Biochemist: The target is a transcriptional regulator from Alphaproteobacteria.

Target sequence: MLSGIQIKMARSALDWSLKDLADACGLSEKTIRRLESERMIQSTTVKTLTLVKSTLEAAGIEFLGTPDDRPGIRIGRPSSKCE

Starting nanobody: QVQLVESGGGLVQAGGTLKLSCAASGSISSFIALAWYRQAPGKQRELVASIGIVGNTVYADSVKGRFTISKDNAENTLYLRMNSLKPEDTAVYYCKAKYLFGGVREDYWGQGTQVTVSS

The predicted pose of the binder on its target:
């Protein structure tokens, strides 16, 4: 479960534009903007939220908390277990 | 500075198959997205297929079910397998890589490879 602000935090921490995140996910900028505007992301498909979350995690973001309890992020290394 | 070189284009009859390759001079695992675009004469360059950092794929409606994008990080190569080719698939096909590192945003393009599908 993510909030839109957590996605925006993650994208900003990576210095990614809306277009950069959209391209990485294979989604439209409109879709990303919509997700970022929601306090608690209500997804009619788990796939869209999961795709955005896993993309940002692969780029080095760790999501913390929940939309209702200290929503945040931690910046780590891009996804590579053999570091 | 990454160079992309496409290969595998050519002349093929309708219904035929081609496999395009795009060799990168550096690691492709650091690109946030890799894609194939095509441009027919007199038309704008259009997205054919893309593959993201987690392996997610996107296809233009006109090629779904016929084309398959894939990548090989060990060989630093992006692929496009094209089946059931039609004359309307005739175009120059371009490889694109989108890089983001240390605040740098770069799009890299190959020089293109011609695909011609005869009826």
């Amino acid at each position: 479960m993510l909030s839109g602000i957590q996605i925006k935090m993650a994208r900003s921490a990576l210095d990614w534009s809306l277009k950069d995140l959209a391209d990485a996910c294979g989604l439209s900028e409109k879709t990303i903007r919509r997700l970022e505007s929601e306090r608690m992301i209500q997804s009619t498909t788990v796939k869209t939220l999961t795709l955005v979350k896993s993309t940002l995690e692969a780029a080095g973001i760790e999501f913390l908390g929940t939309p209702d309890d200290r929503p945040g992020i931690r910046i780590g290394r891009p996804s590579s277990k053999c570091e | 500075q990454v160079q992309l070189v496409e290969s595998g284009g050519g002349l093929v009859q309708a219904g035929g198959t081609l496999k395009l390759s795009c060799a990168a001079s550096g690691s492709i695992s650091s690109f946030i997205a890799l894609a194939w675009y095509r441009q027919a004469p007199g038309k704008q360059r259009e997205l054919v297929a893309s593959i993201g950092i987690v392996g997610n794929t996107v296809y233009a409606d006109s090629v779904k079910g016929r084309f398959t994008i894939s990548k090989d990080n060990a060989e630093n190569t992006l692929y496009l397998r094209m089946n059931s080719l039609k004359p309307e698939d005739t175009a120059v096909y371009y490889c694109k890589a989108k890089y983001l590192f240390g605040g740098v945003r770069e799009d890299y393009w190959g020089q293109g490879t011609q695909v011609t599908v005869s009826s």

Structural biologist: All the structures and changes in binding here come from computation, not measurement.

Biochemist: With residues numbered sequentially along each chain, which way does affinity move with the binder mutation L100D, in CDR3?

Structural biologist: Sharply downward, by prediction. Leucine rests against the target's W16, and with aspartate no reliable pose emerges. A negative charge probably sits badly beside that aromatic ring and the target's acidic D15 and D20. The starting design remains the parent.

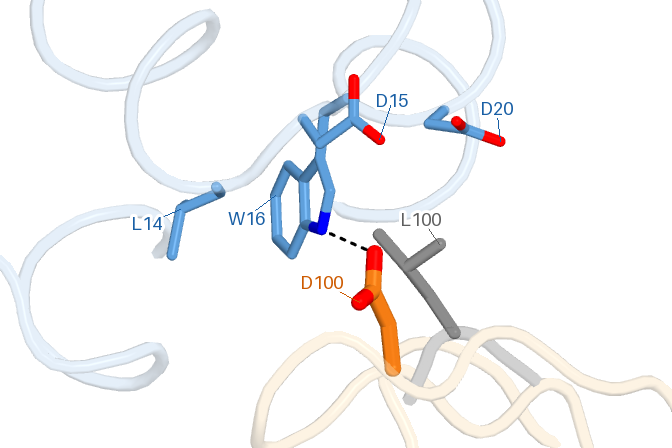
L100D near target L14, D15, W16 and D20, with the old side chain gray, the new one orange and target residues blue. Only one of the repeated predictions is pictured each time, with dashes for its possible hydrogen bonds; the text counts only contacts that most of the models share.

Biochemist: Does L100Y give better affinity than the parent has?

Structural biologist: No, poorer predicted affinity. Tyrosine could in principle stack on the target's W16, but the binder's placement becomes uncertain. The ring may be too bulky here, so leucine stays.

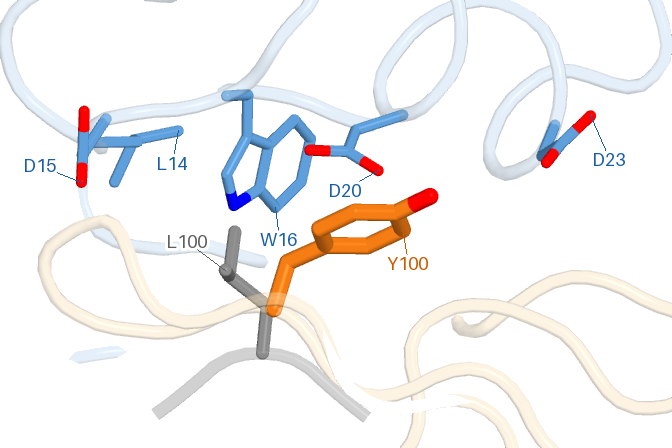
L100Y laid onto the parent's pose, near target L14, D15, W16, D20 and D23.

Biochemist: How would I53T, in CDR2, change engagement with the target?

Structural biologist: It is predicted to weaken it. Isoleucine lies against the target's helical T55 and A58, while threonine yields no dependable pose. A smaller, more polar side chain probably covers their methyl groups less well. The parent stands.

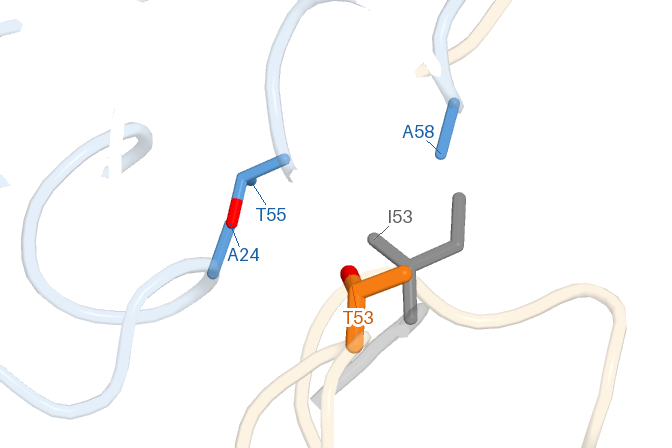
I53T beside target A24, T55 and A58.

Biochemist: Where does affinity go with T57G, also in CDR2?

Structural biologist: Upward, in the prediction. Threonine has no stable contact, and glycine only grazes the target's G26. Elsewhere, binder A33 now meets target D23, and binder I53 gains packing and a backbone hydrogen bond with target A24, although binder N56 loses its bond to the backbone of target C25. Removing a branched side chain may let the loop settle differently. T57G is carried forward.

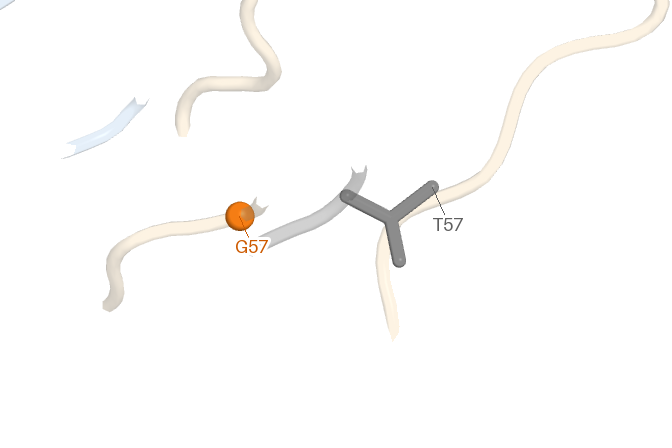
T57G, with no target residue close enough to be drawn.

Biochemist: Does F101V, in CDR3, improve on this parent's affinity?

Structural biologist: No, computed affinity is poorer. Phenylalanine reaches the target's A59, whereas valine finds no lasting contact, and binder L100 loses its backbone hydrogen bond to target W16. The ring plausibly anchors this stretch of loop, and it stays.

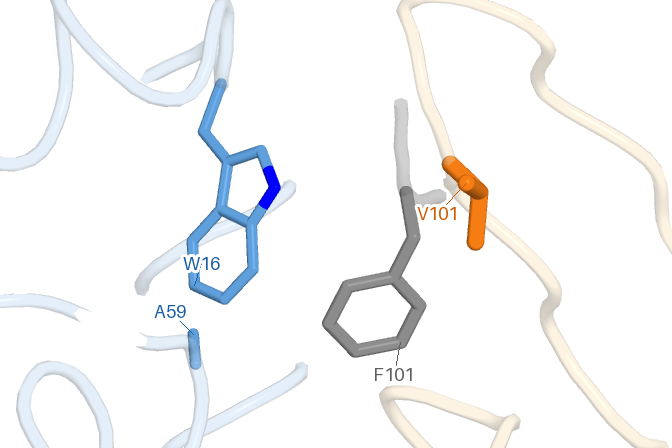
F101V with target W16 and A59.

Biochemist: What would I32L, in CDR1, do to engagement?

Structural biologist: It greatly weakens modelled engagement. Isoleucine fits against the target's W16, D20 and A24, while the leucine variant cannot be placed with confidence. These side chains are alike in size and greasiness, so the position of the branch probably matters. Isoleucine is kept.

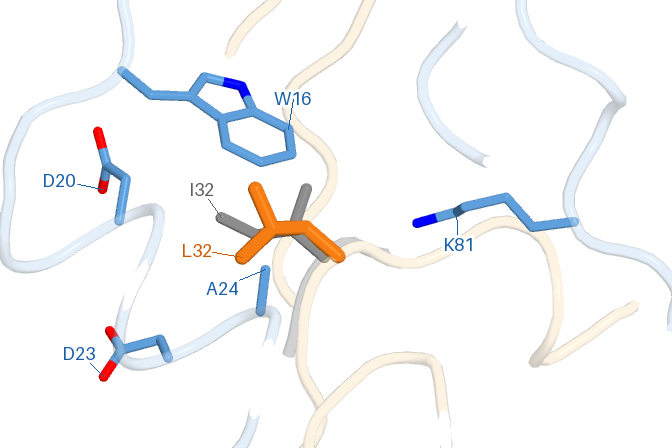
I32L near target W16, D20, D23, A24 and K81.

Biochemist: In which direction does I51Y, in CDR2, move affinity?

Structural biologist: Far downward, as predicted. Isoleucine only brushes the target's D23, and tyrosine gives no trustworthy pose, so the contacts explain little. This position usually faces into the nanobody fold, where a large ring might distort the loop. The mutation is dropped.

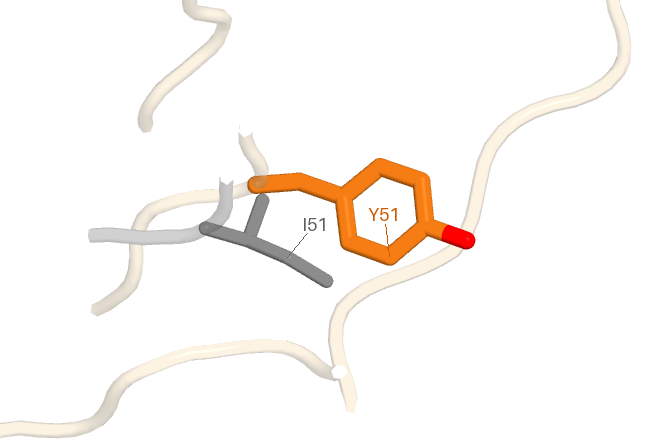
I51Y, with no target residue within drawing range.

Biochemist: Does L100A give better affinity than the parent?

Structural biologist: Yes, better predicted affinity. Alanine gives up leucine's packing against target W16 and D20 but keeps the backbone hydrogen bond to W16. Binder F101 now leans on that tryptophan, while binder I32 loses contact with target A24. Given aspartate and tyrosine, I infer that a small, uncharged residue suits this spot, perhaps by leaving room for the neighboring ring. L100A joins the parent.

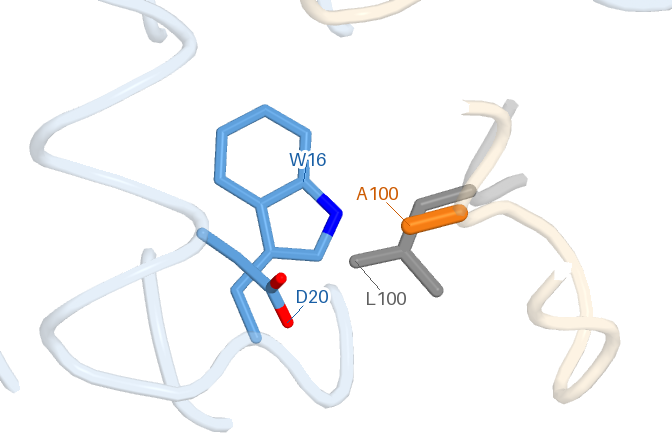
L100A beside target W16 and D20.

Biochemist: How would G57A + K98L + G103A, across CDR2 and CDR3, change engagement?

Structural biologist: They are expected to weaken it. Binder K98 loses its salt bridges to target D20 and D23, position 103 loses its faint contact with target D15, and position 57 still skims target G26. The pose shifts: binder I32 leaves target D20 for T55, A58 and A59, binder A33 leaves target D23, and binder I53 loses its backbone bond to target A24. The missing charge is a plausible cause, but this trial cannot separate the mutations. None is kept.

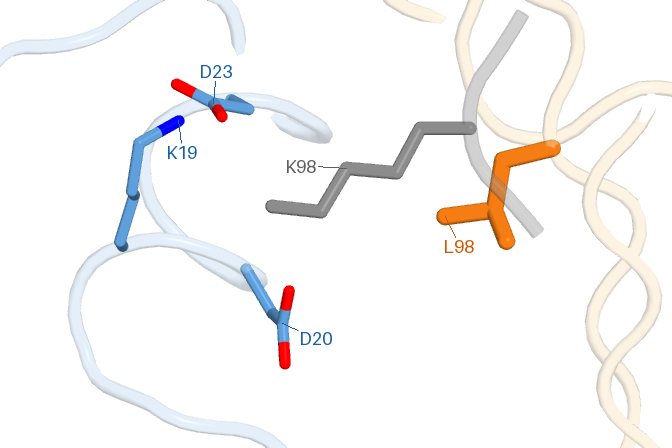
K98L with target K19, D20 and D23.

Biochemist: Which way does affinity move with R105Y, in CDR3?

Structural biologist: Downward, by computation. Arginine's salt bridge to target D20 gives way to hydrogen bonds with target D15, including its backbone. For tyrosine the exchange apparently does not pay, though the contacts alone do not say why. Arginine remains.

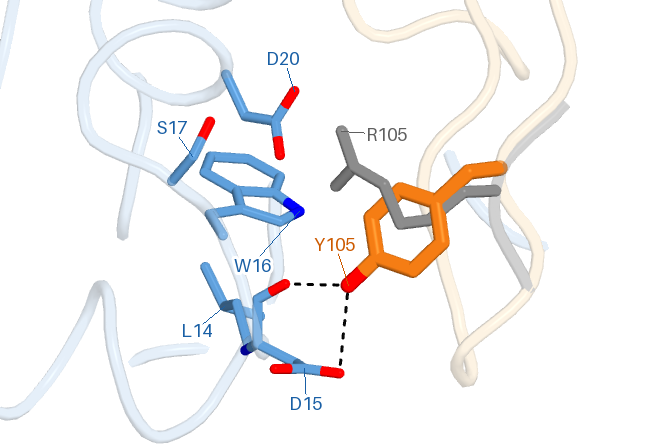
R105Y near target L14, D15, W16, S17 and D20.

Biochemist: Is affinity better with I32D than in the parent?

Structural biologist: No, it is predicted to be far poorer. The parent's isoleucine presses on target W16 and D20, and aspartate leaves the pose unresolved. It probably both removes a close nonpolar fit and repels that target aspartate. The parent is unchanged.

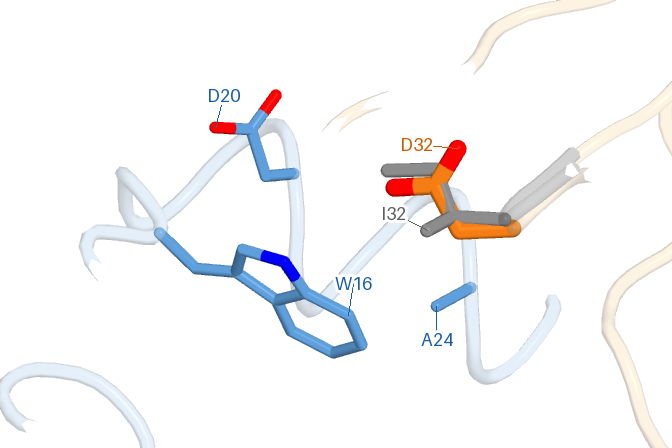
I32D with target W16, D20 and A24.

Biochemist: How does N56F, in CDR2, affect engagement?

Structural biologist: It weakens predicted engagement. In the present parent, asparagine hydrogen-bonds to the backbone of target C25 and G26 and rests on target L51. Phenylalanine only glances off G26 and L51. Its ring cannot make those bonds and may be too large to nestle there, so it is not retained.

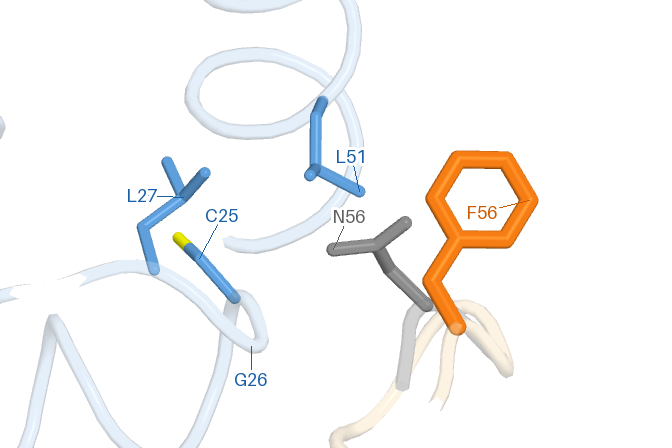
N56F near target C25, G26, L27 and L51.

Biochemist: Where does I53V take affinity?

Structural biologist: Steeply downward, in the prediction. Yet valine keeps the backbone bond to target A24 and the packing against target A24 and T55, and binder K98 even gains contact with target D20. The contacts do not explain so large a loss. The parent stays as it is.

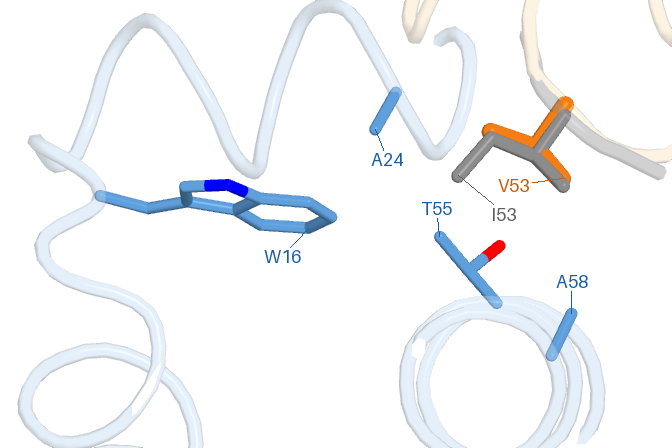
I53V beside target W16, A24, T55 and A58.

Biochemist: Does I53M + N56G + R105H give better affinity than the parent?

Structural biologist: Yes, better modelled affinity. Methionine keeps isoleucine's contacts and extends to target A58 and A59. Glycine gives up asparagine's hydrogen bonds, only brushing target C25, G26 and L51, and histidine trades the salt bridge with target D20 for hydrogen bonds to target D15. Binder I32 regains target A24, binder V54 meets target T55, and binder G57 bonds backbone to backbone with target G26. Longer nonpolar reach and a more pliable CDR2 could both help, but this trial singles out neither. All three enter the parent.

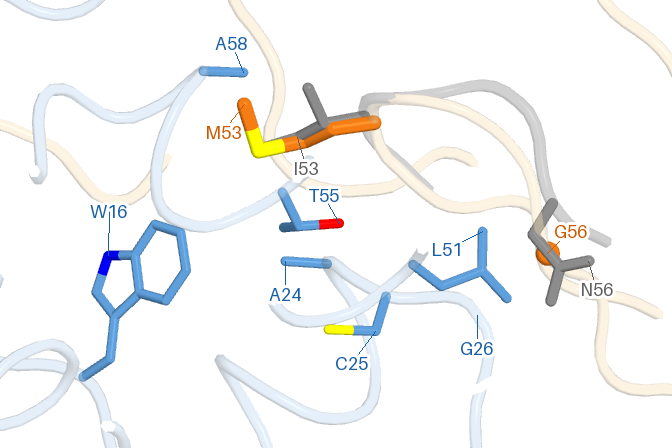
I53M and N56G with target W16, A24, C25, G26, L51, T55 and A58.

Biochemist: How would G57S change engagement?

Structural biologist: It leaves predicted engagement about the same. The backbone bond to target G26 fades to a light touch, and binder V54 loses target T55. Those contacts seem dispensable, and glycine is evidently not the only acceptable residue here, though the parent keeps it.

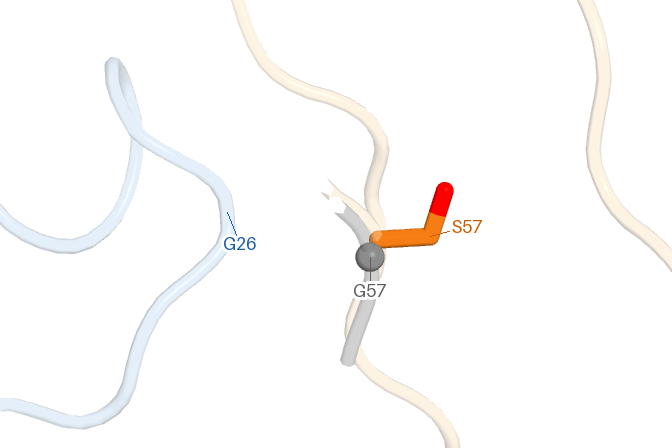
G57S beside target G26.

Biochemist: Which direction does affinity take with G55Y, in CDR2?

Structural biologist: Downward, as computed. Glycine scarcely meets target C25, G26 and L51. Tyrosine packs against these and target A24, and hydrogen-bonds to the backbone of target D23, while binder V54 and K98 also gain contacts. But binder M53 loses its backbone bond to target A24 and its packing against A24 and T55. The ring seems to displace more valuable interactions than it adds, so glycine stays.

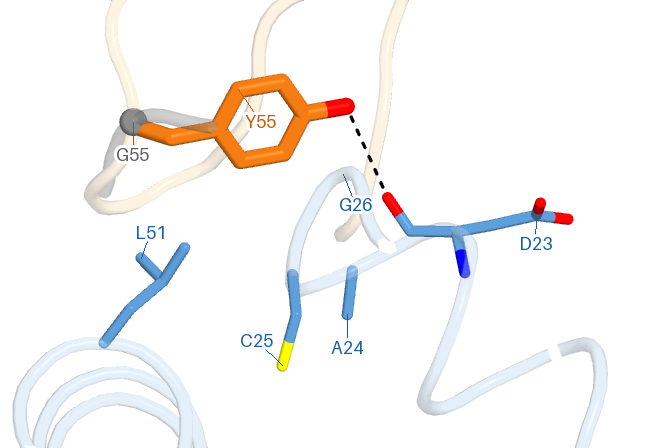
G55Y near target D23, A24, C25, G26 and L51.

Biochemist: Does the reversal H105R improve affinity?

Structural biologist: No, predicted affinity is about equal. Arginine recovers the salt bridge to target D20 in place of the bonds to target D15, and binder V54 slips off target T55. This suggests that the earlier gain comes from I53M, N56G or both. Histidine remains in the parent.

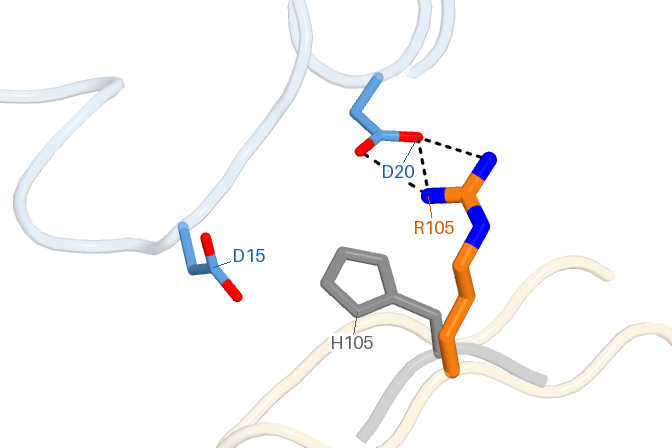
H105R with target D15 and D20.

Biochemist: What would S29G + A33K + G57L, across CDR1 and CDR2, do to engagement?

Structural biologist: Modelled engagement is essentially unchanged. Position 29, previously without a stable contact, grazes target S80. Lysine at 33 keeps alanine's packing against target D23 and adds a salt bridge to it, but approaches the target's positive K19. Leucine at 57 loses the backbone bond to target G26. Binder M53 gains target W16, while binder V58 loses target L27. Gains and losses may cancel, and the parent stands.

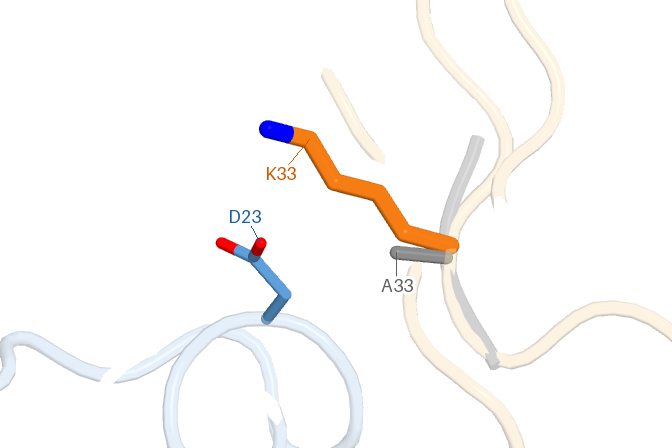
A33K beside target D23.

Biochemist: Which design comes out best overall?

Structural biologist: The one carrying I53M + N56G + T57G + L100A + R105H. It has a confidently modelled interface and is predicted to bind far better than the start.

Final sequence: QVQLVESGGGLVQAGGTLKLSCAASGSISSFIALAWYRQAPGKQRELVASIGMVGGGVYADSVKGRFTISKDNAENTLYLRMNSLKPEDTAVYYCKAKYAFGGVHEDYWGQGTQVTVSS

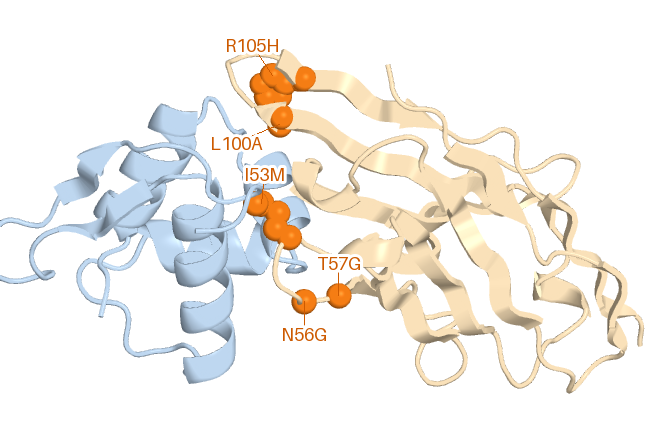
The whole final complex, with the target pale blue, the binder pale orange and side chains that differ from the start as orange spheres.

Biochemist: So what does this target want from a binder?

Structural biologist: The predictions favor a closely fitted nonpolar center. Binder I32 sits against target W16, D20 and A24, binder F101 spans target W16 and A59, and binder M53 covers target A24, T55, A58 and A59. Alongside, binder V54 meets target S54 and T55, and binder V58 meets target L27. Backbone hydrogen bonds tie binder positions 53 and 100 to target A24 and W16, respectively.

Facing the target's acidic residues, they favor a positive or hydrogen-bonding partner. Binder K98 pairs with target D20 and D23, although no trial changes it alone, and histidine or arginine serves at 105. Small residues do well next to the binder's main contacts: alanine at 100, glycine at 55, and glycine or serine at 57. Glycine also fits at 56, at least alongside M53.

In the binder, they disfavor aspartate at 32 or 100, shorter side chains at 53 or 101, tyrosine at 51, 55, 100 or 105, and phenylalanine at 56. Even I32L and I53V carry large predicted costs, so hydrophobic character alone is a poor guide, and the exact shape appears to matter.